# Substitutions in a nanobody against the UPF0102 protein F897_01545

The starting design is a 118-residue nanobody modelled against the UPF0102 protein F897_01545 from Gammaproteobacteria. All structures and binding effects here are computed predictions, and experiments might show something different.

Target sequence: MQKQLGAWAEQQAAQLMQQQDFQLIARNWHSRYGELDLVMQREQEMVFVEVKARAKTAYALAFESVSSAKQRKVLQTAVCFIQKNPQFAHYYYRFDVICFDFNRYFAKTIQHDFSQYPYDLHWFENAFTFDQEFINL

Starting nanobody: QVQLQESGGGLVQAGGSLRLSCAASGYTLSRANVGWYRQAPGKEREFVAAILTPGLTLYADSVKGRFTISRDNAKNTVYLQMNSLKPEDTAVYYCAAPGGVGGPSEYWGQGTQVTVSS

The two are predicted to dock like this:
Amino acid sequence: MQKQLGAWAEQQAAQLMQQQDFQLIARNWHSRYGELDLVMQREQEMVFVEVKARAKTAYALAFESVSSAKQRKVLQTAVCFIQKNPQFAHYYYRFDVICFDFNRYFAKTIQHDFSQYPYDLHWFENAFTFDQEFINL
Amino acid sequence: QVQLQESGGGLVQAGGSLRLSCAASGYTLSRANVGWYRQAPGKEREFVAAILTPGLTLYADSVKGRFTISRDNAKNTVYLQMNSLKPEDTAVYYCAAPGGVGGPSEYWGQGTQVTVSS
Repeated sequence: MQKQLGAWAEQQAAQLMQQQDFQLIARNWHSRYGELDLVMQREQEMVFVEVKARAKTAYALAFESVSSAKQRKVLQTAVCFIQKNPQFAHYYYRFDVICFDFNRYFAKTIQHDFSQYPYDLHWFENAFTFDQEFINL
Repeated sequence: QVQLQESGGGLVQAGGSLRLSCAASGYTLSRANVGWYRQAPGKEREFVAAILTPGLTLYADSVKGRFTISRDNAKNTVYLQMNSLKPEDTAVYYCAAPGGVGGPSEYWGQGTQVTVSS
């Protein structure tokens, strides 16, 4: 269930940003520190997007911010991406979070068409940024 | 009119040092990520170093520990201090910065030649 919901959310987030003229550069890009869910580009701006999706559970609640530990892993992975794709080294960077929150339970044993159900969508532009203390490797 | 101008190149013996400058007019470098790139004859342009806001620096493995990128906001200039130079560092060095909305996607300087003799 988490795998299919997460994959759906990444696809929806990519499509949402493509409708705003962003181009998908990479998806699920890995480093030794972590993973980048989406890397999107529009003109001189490169956006690293963390995608979150939640279904209702006994303990699931409204949107939560990305933890400091997760932010550090994303920032470290973004540095790895830039080093491997150094043609982008001088571009503007930003880090966004896109959240999908369903007020519904989904059984794990069947395939779901999540697009059929209502959800709250939150797109947090510039949700966090490079900080020298987070990036000191 | 935005212009980036590299300077400080020249001929130097191996083991020597040079400091390159990237000065900007019509563009505020303190608000931008700035990259240094180099291109040797017959080779693709390669990344050397970048300085990101708010001051994070990145280096290619081949120059790490020998080169230092820095920024002087009062002079609107980015520097590349190049120490322990090797013949392999011979190239034309370019600085680059991101473009604005509605303009070119990026700005490049015209380059400065660095030649390291053995």

Numbering runs sequentially along each chain and follows no antibody scheme.

The nanobody sits around target His90, a loop residue contacted by binder Asn33, Tyr37, Ala96, Pro98, Glu106 and Trp108. Alongside, CDR2 covers a hydrophobic patch, with binder Leu52 on target Tyr93, Pro54 on Phe130, Leu56 on Phe130 and Ile135, and Leu58 on Ile82.

## Round 1: Leu56Thr

When Leu56Thr is introduced into the starting design, predicted binding is weakened. Threonine keeps the contact with target Ile135 but loses Phe130, and the backbone of binder Gly99 loses its hydrogen bond to target Gln44. A shorter, more polar side chain probably covers this patch less well. Leucine stays.

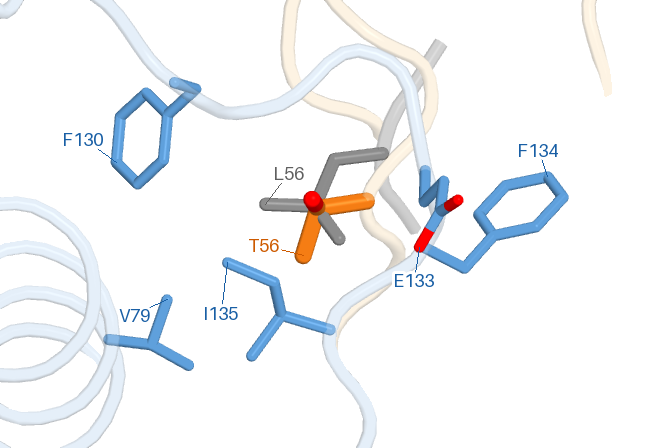
Leu56Thr, with the old side chain gray, the new one orange, and target residues including Phe130 and Ile135 blue. Only one of the repeated predictions is pictured each time, with dashes for its possible hydrogen bonds; the text goes by what most predictions agree on, which may be fewer bonds.

## Round 2: Leu58Asp/Tyr59Phe/Gly99Ala

The computed verdict on Leu58Asp/Tyr59Phe/Gly99Ala is greatly reduced binding. Beforehand, binder Leu58 rests on target Ile82, Tyr59 grazes Gln83, and the Gly99 backbone bonds to Gln44. The variant cannot be placed reliably and is dropped. A charge beside Ile82 is a plausible cost, but the three effects cannot be separated.

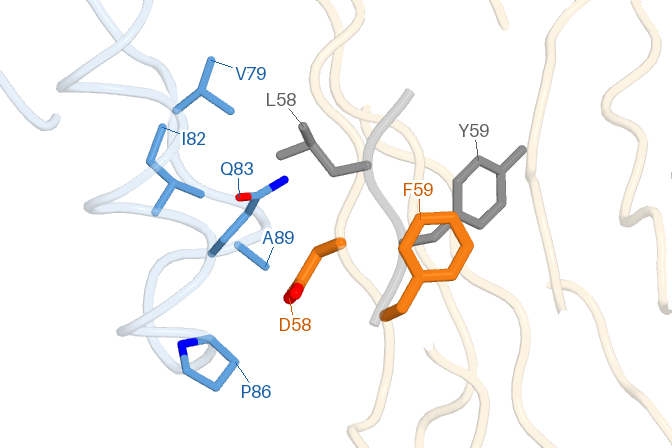
Leu58Asp and Tyr59Phe, with target Ile82 and Gln83.

## Round 3: Ala32Asp/Leu52Phe/Ala97Ile

Introducing Ala32Asp/Leu52Phe/Ala97Ile sharply lowers predicted affinity. Originally, binder Leu52 lies against target Tyr93, while Ala32 in CDR1 and Ala97 in CDR3 just brush Tyr92 and His90. All three replacements are larger and might crowd the interface, though no dependable pose is available to check this. None is kept.

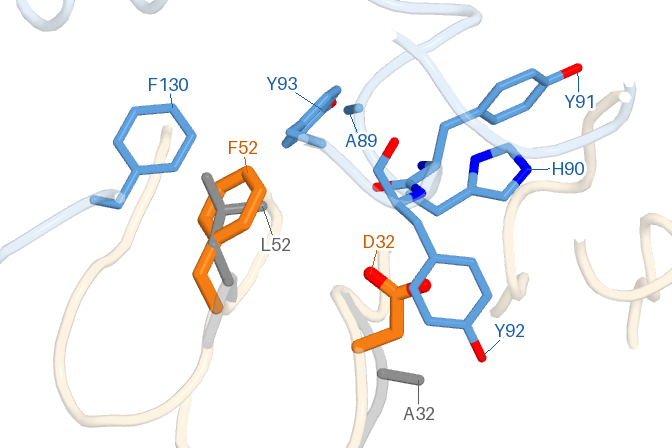
Leu52Phe and Ala32Asp laid onto the earlier design's pose, with target Tyr92, Tyr93 and Phe130.

## Round 4: Thr53Val

Note that Thr53Val is expected to leave the strength of the complex about the same. In CDR2, threonine skims target Phe130, whereas valine makes no lasting contact. Binder Asn33 also stops packing against target Tyr91, and Leu56 against Phe130, so these contacts seem dispensable here. The starting design is retained.

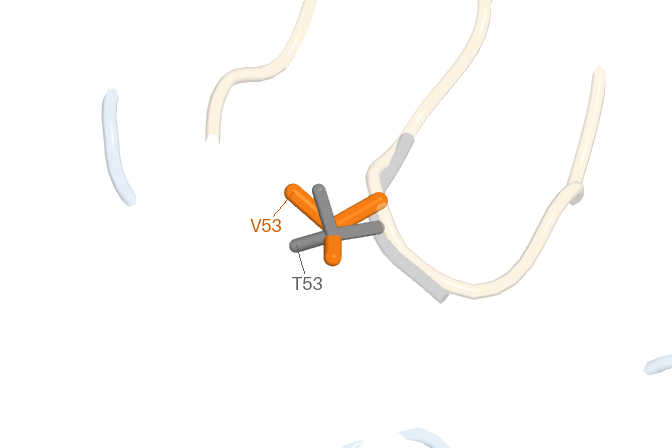
Thr53Val, with no target residue near enough to draw.

## Round 5: Ala50Ser

With Ala50Ser in CDR2, modelled binding is essentially unchanged. Serine settles against target Ala89, which alanine hardly reaches. Binder Glu106 gains packing and a hydrogen bond with target Gln44 but stops packing against His90, and binder Gly99 loses its bond to Gln44. Gains and losses may cancel, and Ala50 stays.

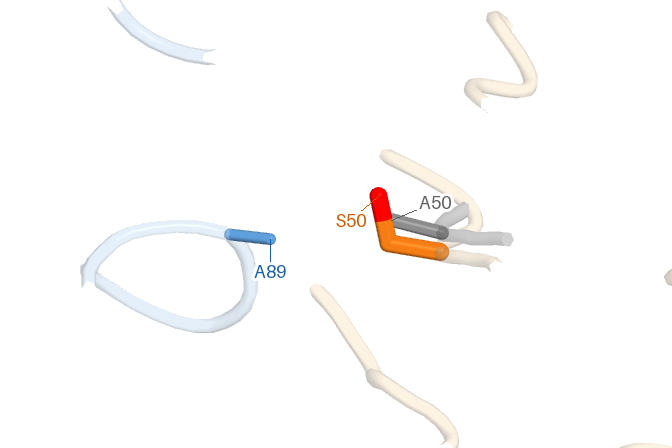
Ala50Ser, with target Ala89.

## Round 6: Val34Leu/Leu58Gln/Ala97Leu

The predicted verdict on Val34Leu/Leu58Gln/Ala97Leu is much weaker binding. Binder Val34 and Ala97, both in glancing contact with target His90, grow larger, while position 58, on target Ile82, turns polar. No trustworthy pose emerges, and the set is discarded. Both polar replacements of Leu58 accompany large losses, which suggests a hydrophobic preference without isolating it.

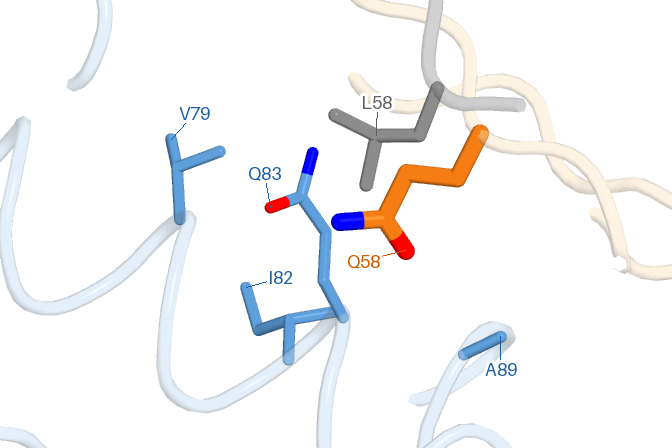
Leu58Gln, with target Val79, Ile82 and Gln83.

## Round 7: Thr28Pro/Pro98Ala/Gly103Thr

Introducing Thr28Pro/Pro98Ala/Gly103Thr raises predicted affinity, and all three are carried forward. In CDR3, Pro98 lay against target Gln44, His90 and Tyr92. Ala98 instead meets Tyr91 and forms a backbone-to-backbone hydrogen bond with His90. Unlike proline, alanine has a backbone NH to donate, which may explain the new bond.

Binder Thr103 gains a contact with target Glu43, while position 28 in CDR1 has no stable contact before or after. Elsewhere, binder Leu56 trades target Phe130 for Val79, Glu106 gains packing with Gln44, Asn33 loses packing with Tyr91, and Gly99 loses its bond to Gln44. No single substitution can take the credit.

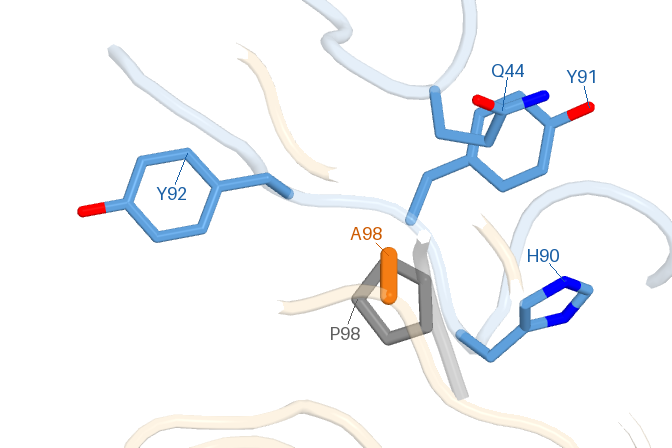
Pro98Ala, with target Gln44, His90, Tyr91 and Tyr92.

## Round 8: Gly35Ser/Leu52Phe/Pro54Asp

Gly35Ser/Leu52Phe/Pro54Asp is expected to weaken the complex greatly relative to the best design so far. Where binder Gly35 only grazes target His90, serine packs against Ala89 and His90 and hydrogen-bonds to their backbone. Binder Phe52 keeps target Tyr93 and adds Ile82 and Phe130, and Asp54 retains proline's contact with Phe130.

The added contacts do not explain the loss. Crowding, or a charge against an aromatic ring, might outweigh them. The set is dropped.

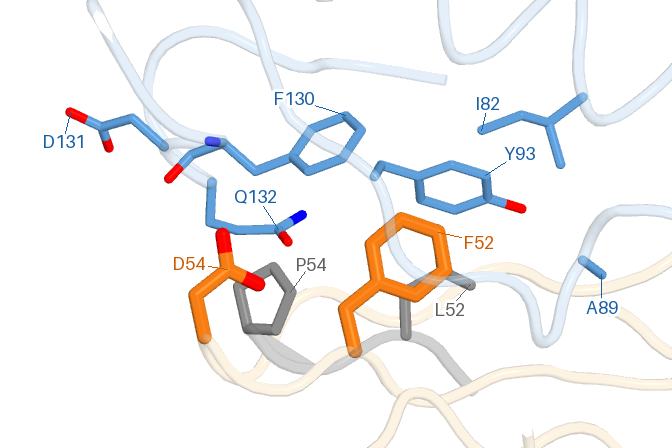
Leu52Phe and Pro54Asp, with target Ile82, Tyr93, Phe130 and Asp131.

## Round 9: Gly100Lys

When Gly100Lys enters the best design so far, predicted binding hardly changes. This CDR3 glycine has no stable target contact. Lysine forms a salt bridge with target Glu45 and lies against Tyr92, but also approaches the positive Arg94. Repulsion or the cost of ordering a flexible side chain may offset the gain, and glycine stays.

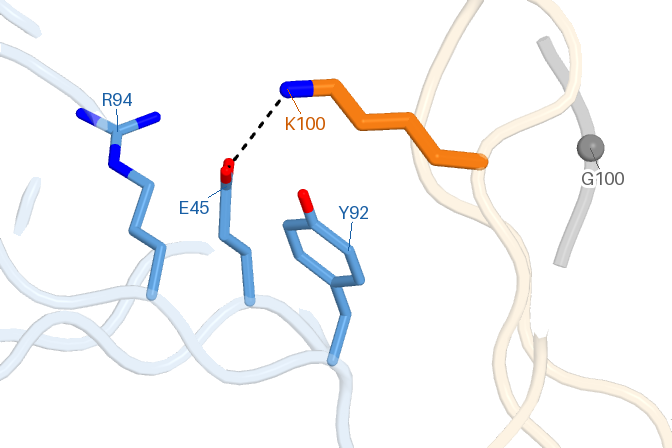
Gly100Lys, with the old binder laid onto the new pose beside target Glu45, Tyr92 and Arg94.

## Round 10: Ser105Thr

The modelled verdict on Ser105Thr is roughly unchanged binding. In CDR3, serine brushes target Gln44, and threonine brushes both Glu43 and Gln44. The extra methyl group probably buries too little surface to matter, and it is not adopted.

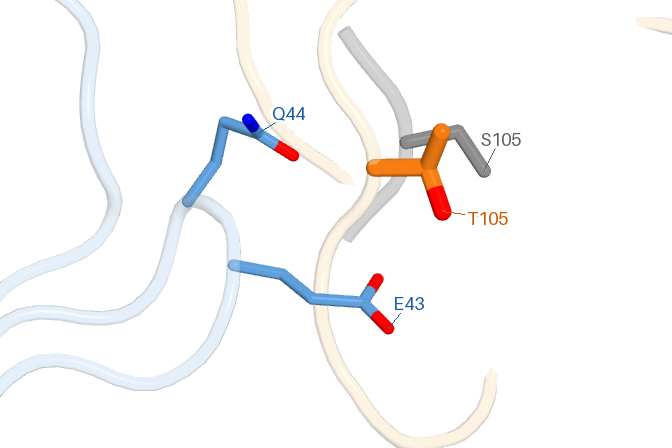
Ser105Thr, with target Glu43 and Gln44.

## Round 11: Pro104Ile

Introducing Pro104Ile raises computed affinity. This CDR3 proline contacts only target Tyr92, whereas isoleucine also reaches Gln44 and Glu45. Its branched hydrocarbon probably fits more fully against the ring and the carbon portions of those polar side chains, and removing proline may also let the loop adjust. This becomes the best design so far.

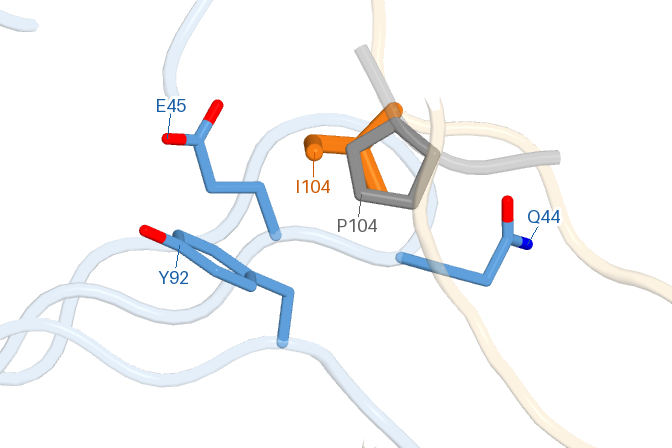
Pro104Ile, with target Gln44, Glu45 and Tyr92.

## Round 12: Gly100Lys

Note that Gly100Lys, now alongside Ile104, is expected to leave the complex about as stable. Lysine adds a contact with target Tyr92 that glycine lacks, this time without the salt bridge or the nearby like charge. That contact alone appears to be worth little, and glycine remains.

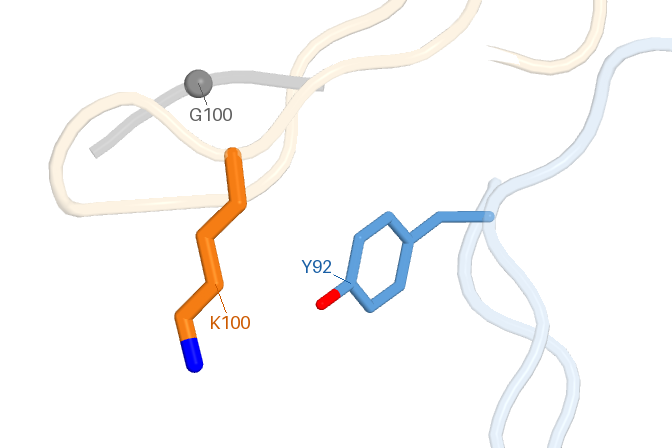
Gly100Lys, with target Tyr92.

## Round 13: Val101Gly

When Val101Gly is introduced, predicted binding stays essentially level. Neither residue holds a contact with the target, so this CDR3 side chain probably contributes little. Valine is retained.

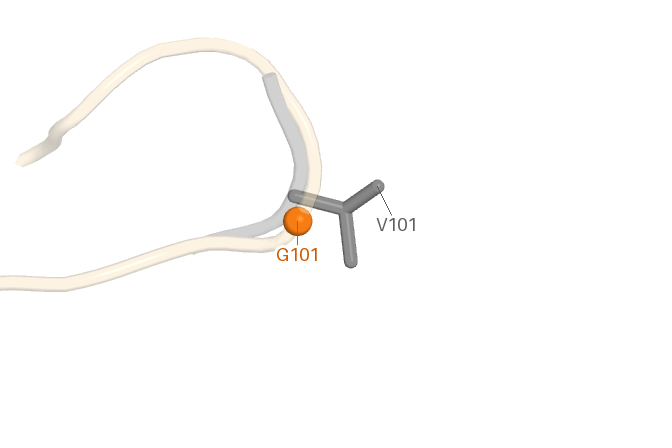
Val101Gly, with no target residue within drawing range.

## Round 14: Thr53Val

The computed verdict on Thr53Val is again little change in binding. Now neither residue engages the target consistently, which may be why exchanging a hydroxyl for a methyl is tolerated. Threonine stays.

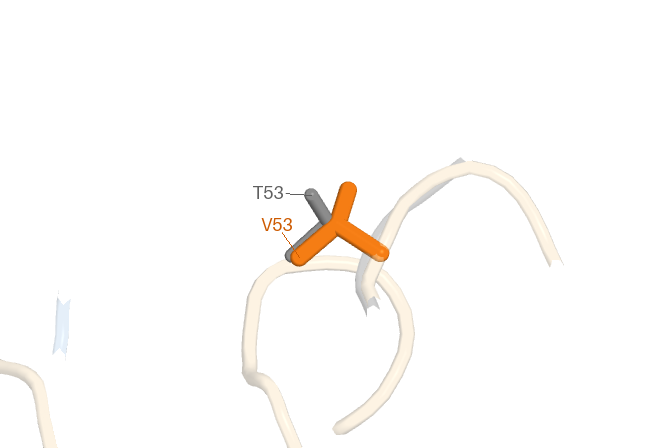
Thr53Val, with no target residue close enough to show.

## Round 15: Gly35Glu/Leu52Phe/Ala96Leu

Introducing Gly35Glu/Leu52Phe/Ala96Leu lowers predicted affinity severely. Beforehand, binder Gly35 skims target His90, Ala96 packs against it, and Leu52 meets Tyr93. The variant has no reliable pose, so crowding around His90 is only an inference. It is rejected, like both earlier sets containing Leu52Phe, a substitution never tested alone.

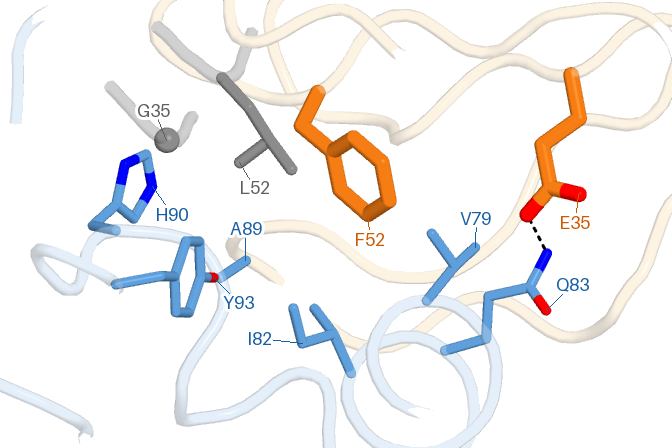
Leu52Phe and Gly35Glu, with target Ile82, His90 and Tyr93.

## The resulting design: Thr28Pro/Pro98Ala/Gly103Thr/Pro104Ile

The best design overall combines the substitutions of rounds 7 and 11. It is predicted to bind far better than the start, with moderate confidence in the modelled interface.

Final sequence: QVQLQESGGGLVQAGGSLRLSCAASGYPLSRANVGWYRQAPGKEREFVAAILTPGLTLYADSVKGRFTISRDNAKNTVYLQMNSLKPEDTAVYYCAAAGGVGTISEYWGQGTQVTVSS

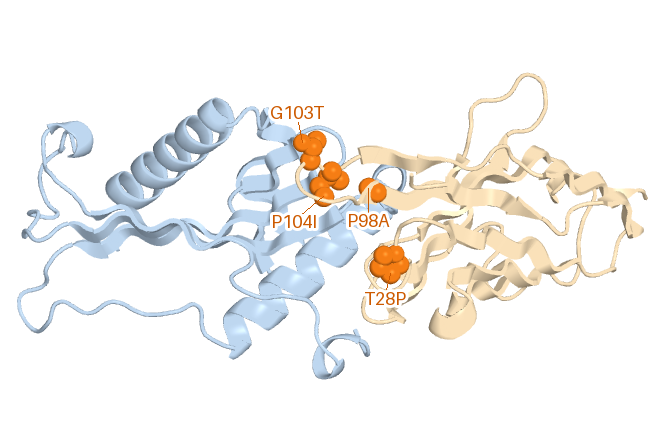
The whole final complex, with the target pale blue, the binder pale orange and the substituted side chains as orange spheres.

## What this target wants from a binder

The predictions favor enclosing target His90 with binder Asn33, small Ala96, aromatic Trp108, and the hydrogen-bonding Tyr37 and Glu106. Alanine at 98 adds a backbone hydrogen bond, although its benefit is seen only in combination. The clearest single gain comes from hydrophobic Ile104, against target Gln44, Glu45 and Tyr92.

They also favor keeping the neighboring surface nonpolar: binder Phe47 on target Pro86 and Ala89, Leu52 on Tyr93, Pro54 on Phe130, Leu56 on Val79, and Leu58 on Ile82 and Gln83.

The models argue against threonine at binder position 56. Less certainly, because the evidence comes from combinations, they disfavor polar or charged residues at 54 and 58, phenylalanine at 52, and added bulk near target His90 from positions 34, 35, 96 and 97. The substitutions tried at 50, 53, 100, 101 and 105 make little predicted difference, even when they add contacts.